The target is MepS, a murein DD-endopeptidase/LD-carboxypeptidase from Yersiniaceae. The site on it combines the face of a helix with neighboring strands and loops, and the binder is a helical miniprotein of 69 residues.

Target sequence: MLKIFTPLIFVLTSLSATSVTASTSTKQDFFNLPLLGENAPGKSEHRDDMQRLKKILNHYDEWEGVRYKLGGNSRKGIDCSAYMQRIFEDEFSYSLPRTAHEQIKLGSRIAKNELNTGDLVFFKISSQKHHVGVYIGNGKFVHASSKVGITVSELNNQYWKTKYDQARRINHAEA

Starting binder: NEAERNQLAYVAGVQILMALGDTPATRARVARLLAGYPPAVAERFERQRLVLERGREHDDRLADRGETE

Structure prediction before any mutation:
């Protein structure tokens, strides 16, 4: 008995049935399955990425605009590691420790070219200070910026690229 | 259900934008994707698109001046 929610695949491909006529059309407008991952290698991994992205984006939408506050842990102001605590608690039912220094020690170390949505990314701001965010795919991460609050940034931006330290994957046993 | 389908369509639109970049061609492609859904889905996508653009502009300023935190 298959409980792998076949409807999810159908929803991802609801591009208005034009895919059915693709075999005969010379002009095929392909919002194709590879972009959404139906035919991509590791499709269960891609489906998991989509679900993690959905959760993080929903959380981000509710928290967008919240200002940075060192030591903060609420909508009145939040710091980078506390924001990671909120995301993981609210969306993944996982309690991260309070500080980036503690968070960087968790999980499995992940190579930069092996990042998946939900991986923690750490930046060395100074010899004594780390900054943390959560990867959301396509070279982007969500974090609480000390300058603008909760935002999305790019790993390949010159500033973040030069400060990148490492990434960690939290194994939330989903059993 | 319809709410979950709408949410996944929104997420797919954001994923396309992040993967291809915010260009007129990408916006048109997402608009075609979302045309089959309630207008609120496209409205949510547009709000998120503007937030992502603001974040990109801020990152460019960080690169020029350096973020201390």
């Amino acid at each position: 008995m298959l409980k792998i929610f076949t409807p999810l695949i159908f929803v991802l491909t609801s591009l208005s049935a034009t895919s059915v006529t693709a075999s005969t059309s010379t002009k095929q407008d392909f919002f194709n399955l590879p972009l959404l991952g139906e035919n991509a290698p590791g499709k269960s991994e891609h489906r998991d990425d989509m679900q993690r992205l959905k959760k993080i984006l929903n959380h981000y939408d509710e928290w967008e605009g919240v200002r940075y506050k060192l030591g903060g842990n609420s909508r009145k102001g939040i710091d980078c590691s506390a924001y990671m605590q909120r995301i993981f608690e609210d969306e993944f039912s996982y309690s991260l420790p309070r500080t980036a220094h503690e968070q960087i020690k968790l999980g499995s170390r992940i190579a930069k070219n092996e990042l998946n949505t939900g991986d923690l990314v750490f930046f060395k701001i100074s010899s004594q200070k780390h900054h943390v965010g959560v990867y959301i795919g396509n070279g982007k991460f969500v974090h609480a910026s000390s300058k603008v609050g909760i935002t999305v940034s790019e790993l390949n931006n010159q500033y973040w690229k030069t400060k990148y330290d490492q990434a960690r994957r939290i194994n939330h046993a989903e059993a | 259900n319809e709410a979950e389908r709408n949410q996944l369509a929104y997420v797919a639109g954001v994923q396309i934008l992040m993967a291809l970049g915010d260009t007129p061609a990408t916006r048109a492609r997402v608009a075609r994707l979302l045309a089959g859904y309630p207008p609120a889905v496209a409205e949510r996508f547009e709000r998120q698109r503007l937030v992502l653009e603001r974040g990109r502009e801020h990152d460019d300023r960080l690169a020029d001046r350096g973020e201390t935190e």

Binder helix 1 lies against target M50, L53, K54 and L57, while helix 3 runs from target Y60 past V152 to W160. All structures and outcomes here are computed predictions of binding, not measurements. Each round makes substitutions in the baseline, the best binder so far.

## Round 1

What does L8I do in helix 1?

Prediction: The design performs about the same in silico and is not kept. L8 only grazes target K54, and I8 has no lasting contact, suggesting a peripheral position. The pose shifts, separating binder V11 from target M50.

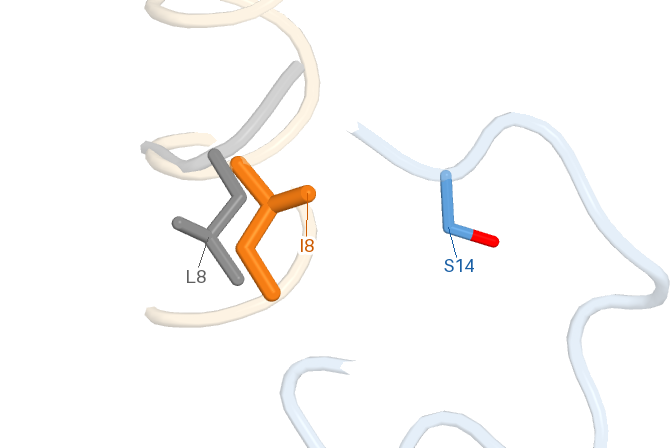
L8I near target S14, with the old binder overlaid on the new pose (old side chain gray, new orange, target blue). Each close-up shows one of several predicted models, with close polar atoms joined by dashes; only those that persist from model to model count as bonds in the text.

## Round 2

How do Q7Y and M18H fare together in helix 1?

Prediction: The calculation strongly disfavors the pair. In the baseline, Q7 rests on target K54, and M18 nestles among target L53, I136, N138 and K140. The variant cannot be placed reliably. Histidine may suit that partly nonpolar pocket poorly, but either substitution could be responsible.

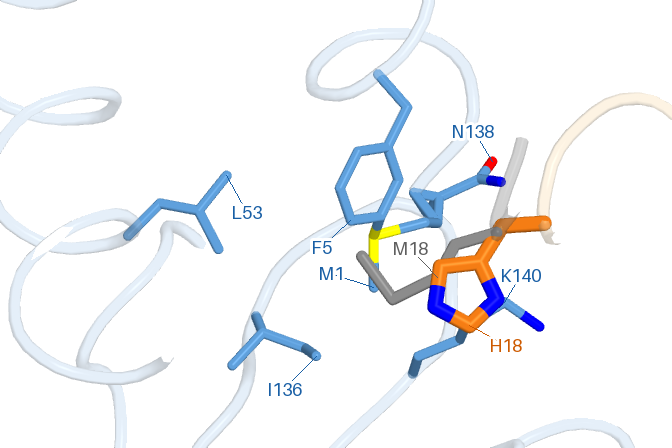
M18H with target L53, I136, N138 and K140.

## Round 3

Does D60H in helix 3 matter?

Prediction: The calculation is essentially indifferent, so the baseline stays. Either residue merely brushes target N157. The pose shifts, and contacts gained and lost elsewhere may offset each other.

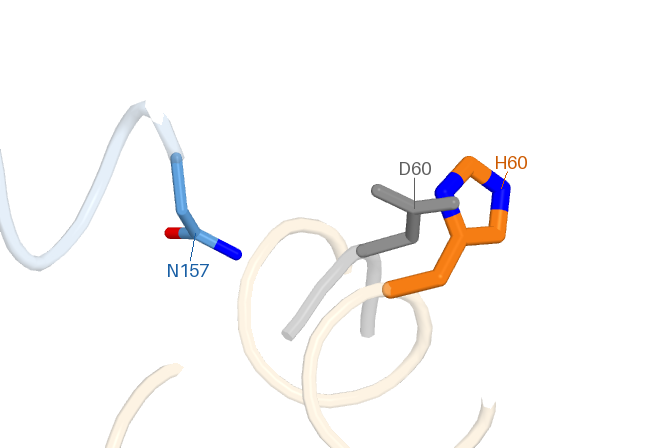
D60H beside target N157.

## Round 4

What happens when V51T adds a hydroxyl to helix 3?

Prediction: It roughly ties the baseline and is set aside. V51 touches target Y60 and E64; T51 keeps the first contact and hydrogen-bonds to E64. That bond may only repay the cost of taking the hydroxyl out of water.

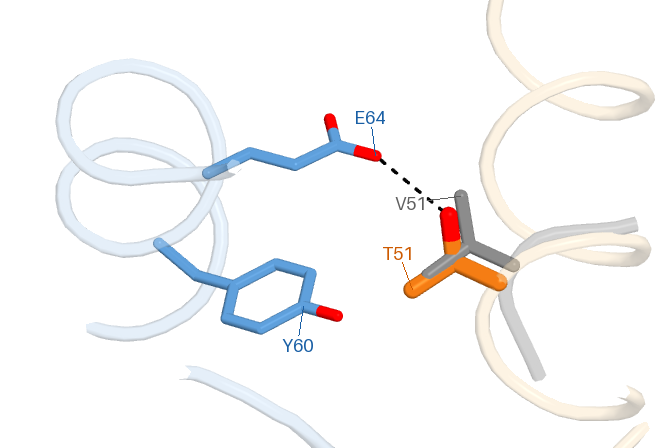
V51T with target Y60 and E64.

## Round 5

What follows from Q7D in helix 1 with R56K in helix 3?

Prediction: The pair far outperforms the baseline in silico, and both are carried forward. D7 lies against target K54, as Q7 did, while K56 grazes target V152, where R56 had no stable contact. A negative charge beside target K54 is a plausible reason, though this round cannot separate the two substitutions.

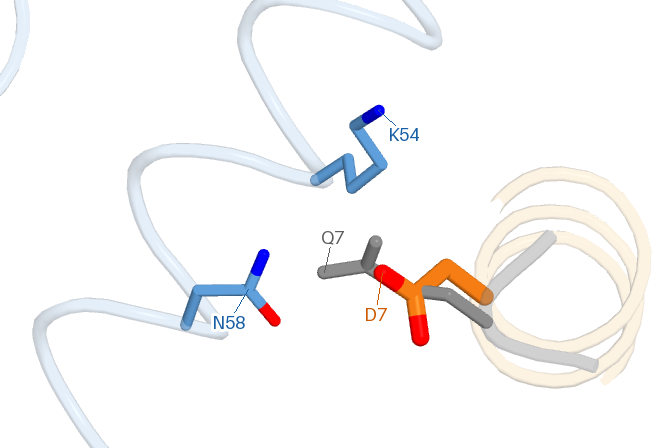
Q7D with target K54 and N58.

## Round 6

How does the binder respond to Q15W in helix 1 and R65W in helix 3?

Prediction: It underperforms by a wide margin in silico. W15 keeps the glutamine's contacts with target M50 and L53, adding H46 and a hydrogen bond to D49. W65 reaches target K147, where R65 was free. However, the pose shifts, helix 1 loses some packing, and binder R44 loses its salt bridge to target D61. The bulky rings may displace more useful interactions.

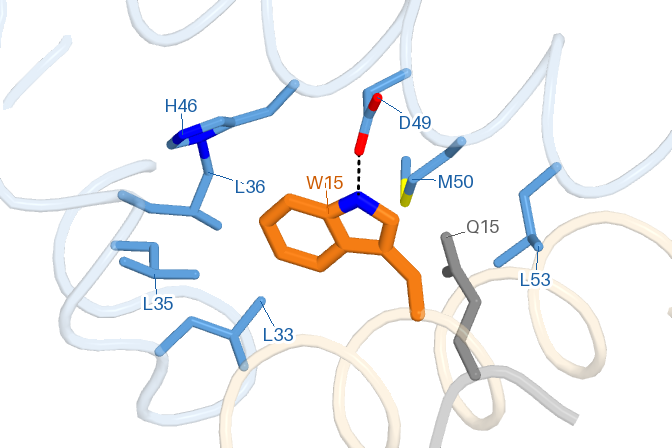
Q15W with target H46, D49, M50 and L53.

## Round 7

What is the effect of D59M in helix 3?

Prediction: It is heavily disfavored by the calculation, which finds no dependable pose. D59 hydrogen-bonds to target S153, W160 and the backbone of E154. Methionine cannot reproduce this carboxylate network, which probably anchors the helix.

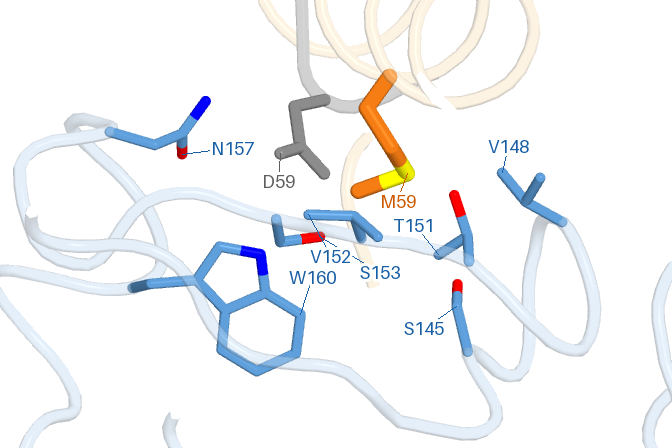
D59M with target S153, N157 and W160.

## Round 8

What comes of pairing R44M and L52A in helix 3?

Prediction: The design underperforms severely in silico, and its placement becomes uncertain. R44 offers a hydrogen bond to target N58 and a salt bridge to D61, while L52 covers target V152. Losing the charge, the nonpolar bulk or both could explain the result.

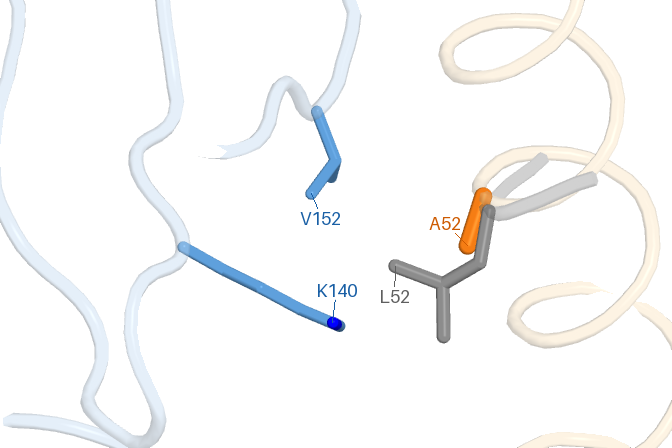
L52A with target K140 and V152.

## Round 9

Do A12R in helix 1 and R29M in helix 2 make a difference?

Prediction: The computed result hardly moves, and neither is kept. R12 leans on target M50, which A12 only skims, and position 29 has no consistent contact either way. The extra packing brings no evident benefit in this pair.

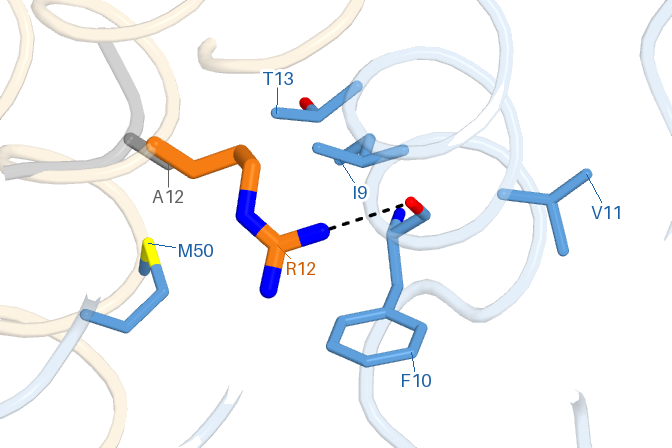
A12R with target I9, F10 and M50.

## Round 10

How does D7L in helix 1 compare with the baseline?

Prediction: The calculation strongly disfavors it. Leucine still touches target K54 and adds N58, but the pose shifts and binder Y10 leaves target L57. Since binder K56 is unchanged, aspartate itself matters here, probably through its charge.

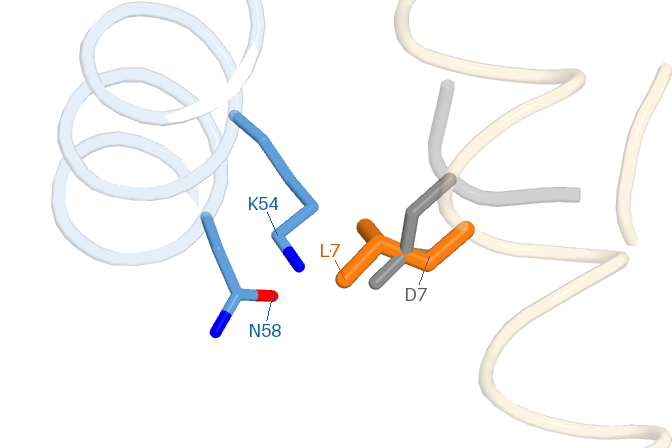
D7L with target K54 and N58.

## Round 11

What does shortening a helix 3 side chain with L62V do?

Prediction: The variant falls far below the baseline in silico. L62 sits against target Y159 and W160, whereas V62 meets target K147 in a shifted pose. Valine seems too short for the aromatic pair, and it is also a poorer helix former.

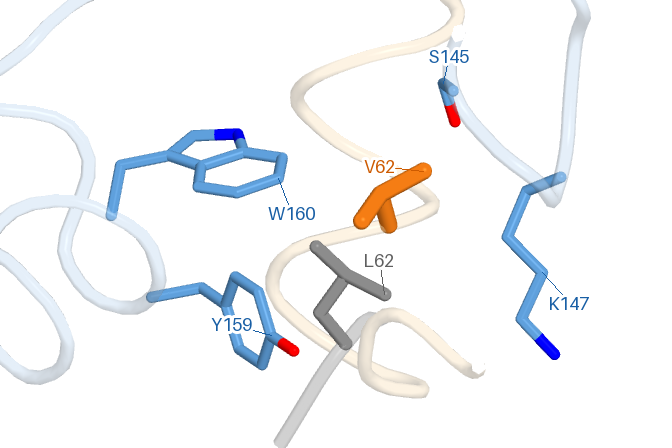
L62V with target K147, Y159 and W160.

## Round 12

How does an aromatic substitution in helix 3, D59Y, fare?

Prediction: It is disfavored by the calculation. In a shifted pose, tyrosine contacts target H143, S145, Y159 and W160 and hydrogen-bonds to S145, but the aspartate's bonds are gone. As with methionine, a larger side chain apparently cannot replace that network.

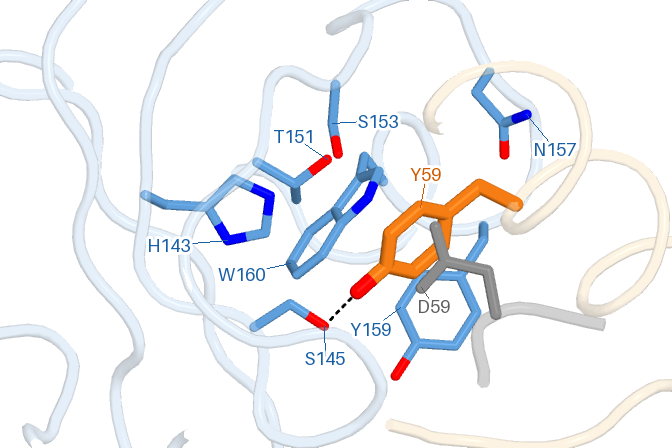
D59Y with target H143, S145, Y159 and W160.

## Round 13

What about V14W in helix 1 with E69H at the binder's tail?

Prediction: Together they underperform in silico. W14 touches target L57, as valine does, and H69 grazes target I125 and K147, where E69 had no steady partner. The pose moves and binder D59 loses its packing against target S153, a possible cost that cannot be assigned to either substitution alone.

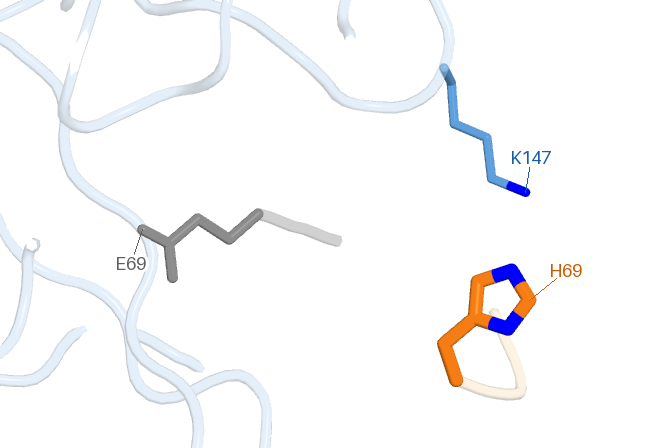
E69H near target K147, with the old binder overlaid on the new pose.

## Round 14

What results when H58D puts another acid in helix 3?

Prediction: The calculation disfavors the change. H58 hydrogen-bonds to target S145 and lies against K147 and V148; D58 retains only V148. The ring's reach and shape appear more useful than a negative charge near this lysine.

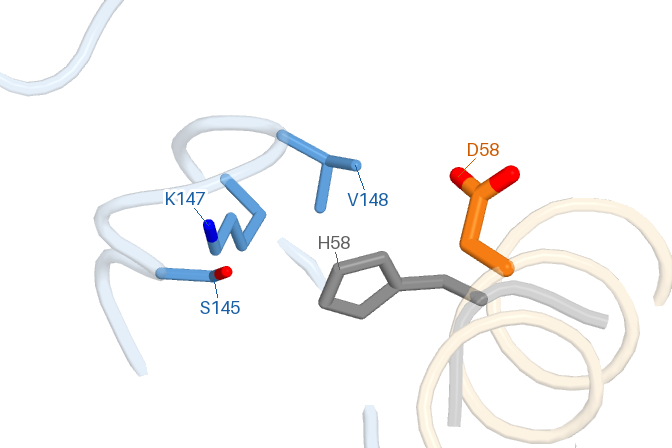
H58D with target S145, K147 and V148.

## Round 15

How does reversing a charge late in helix 3, with D64R, turn out?

Prediction: It outperforms the baseline in silico and is carried forward. Neither residue holds a target contact, so direct interactions do not explain the gain. Binder E69 acquires a backbone hydrogen bond to target K129, hinting at an indirect effect on the tail.

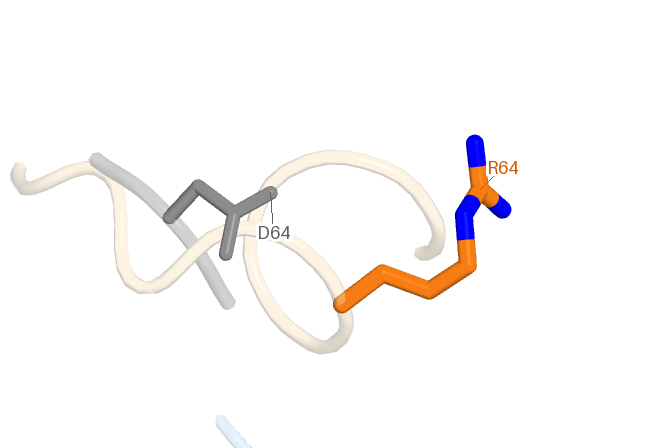
D64R, with the old binder overlaid on the new pose and no target residue near enough to draw.

## Round 16

What does M18E do in helix 1?

Prediction: It is strongly disfavored by the calculation, leaving no trustworthy pose. M18 fits against target I136, N138 and K140. Partly burying a carboxylate there is probably costly despite the lysine, a reading consistent with the earlier pair containing polar M18H.

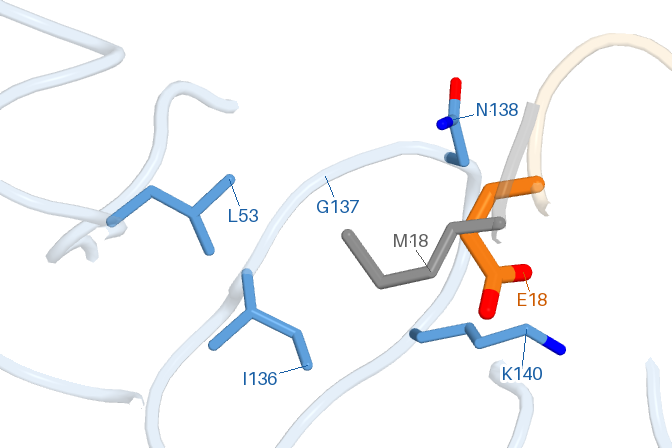
M18E with target L53, I136, N138 and K140.

## Round 17

What is the outcome of Q48M in helix 3?

Prediction: It greatly outperforms the baseline in silico and replaces it. Both residues rest on target Y60, but methionine's nonpolar thioether may suit the ring better than an amide. Contacts also form between binder E4 and target K54, binder R44 and the target L57 backbone, and binder V51 and target V152.

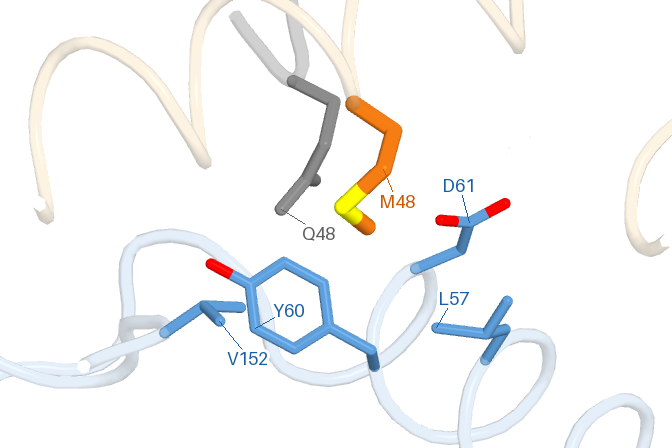
Q48M with target L57, Y60, D61 and V152.

## What the predictions favor

The best design carries Q7D, Q48M, R56K and D64R, and far outperforms the start in silico.

Final binder: NEAERNDLAYVAGVQILMALGDTPATRARVARLLAGYPPAVAERFERMRLVLERGKEHDDRLARRGETE

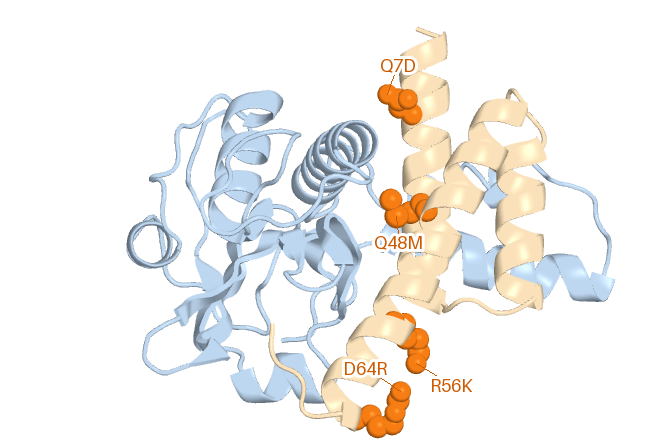
The final complex, with the target pale blue, the binder pale orange and side chains that differ from the start as orange spheres.

On binder helix 1, the predictions favor an aspartate at position 7 beside target K54 and a methionine at 18 against target I136, N138 and K140. On helix 3, they favor methionine at 48 on target Y60, histidine at 58 by target S145, aspartate at 59 bonded to target S153, E154 and W160, and leucine at 62 against target Y159 and W160. Arginine is preferred to aspartate at 64, without direct contact. Binder R44 and L52 look worth preserving, although they were only changed together.

The calculations argue against removing the carboxylate at binder position 7 or 59, introducing one at 18 or 58, shortening 62, or placing tryptophans at both 15 and 65. Extra contacts alone do not improve predicted binding: this target appears to want side chains that match its local chemistry while leaving the existing anchors in place.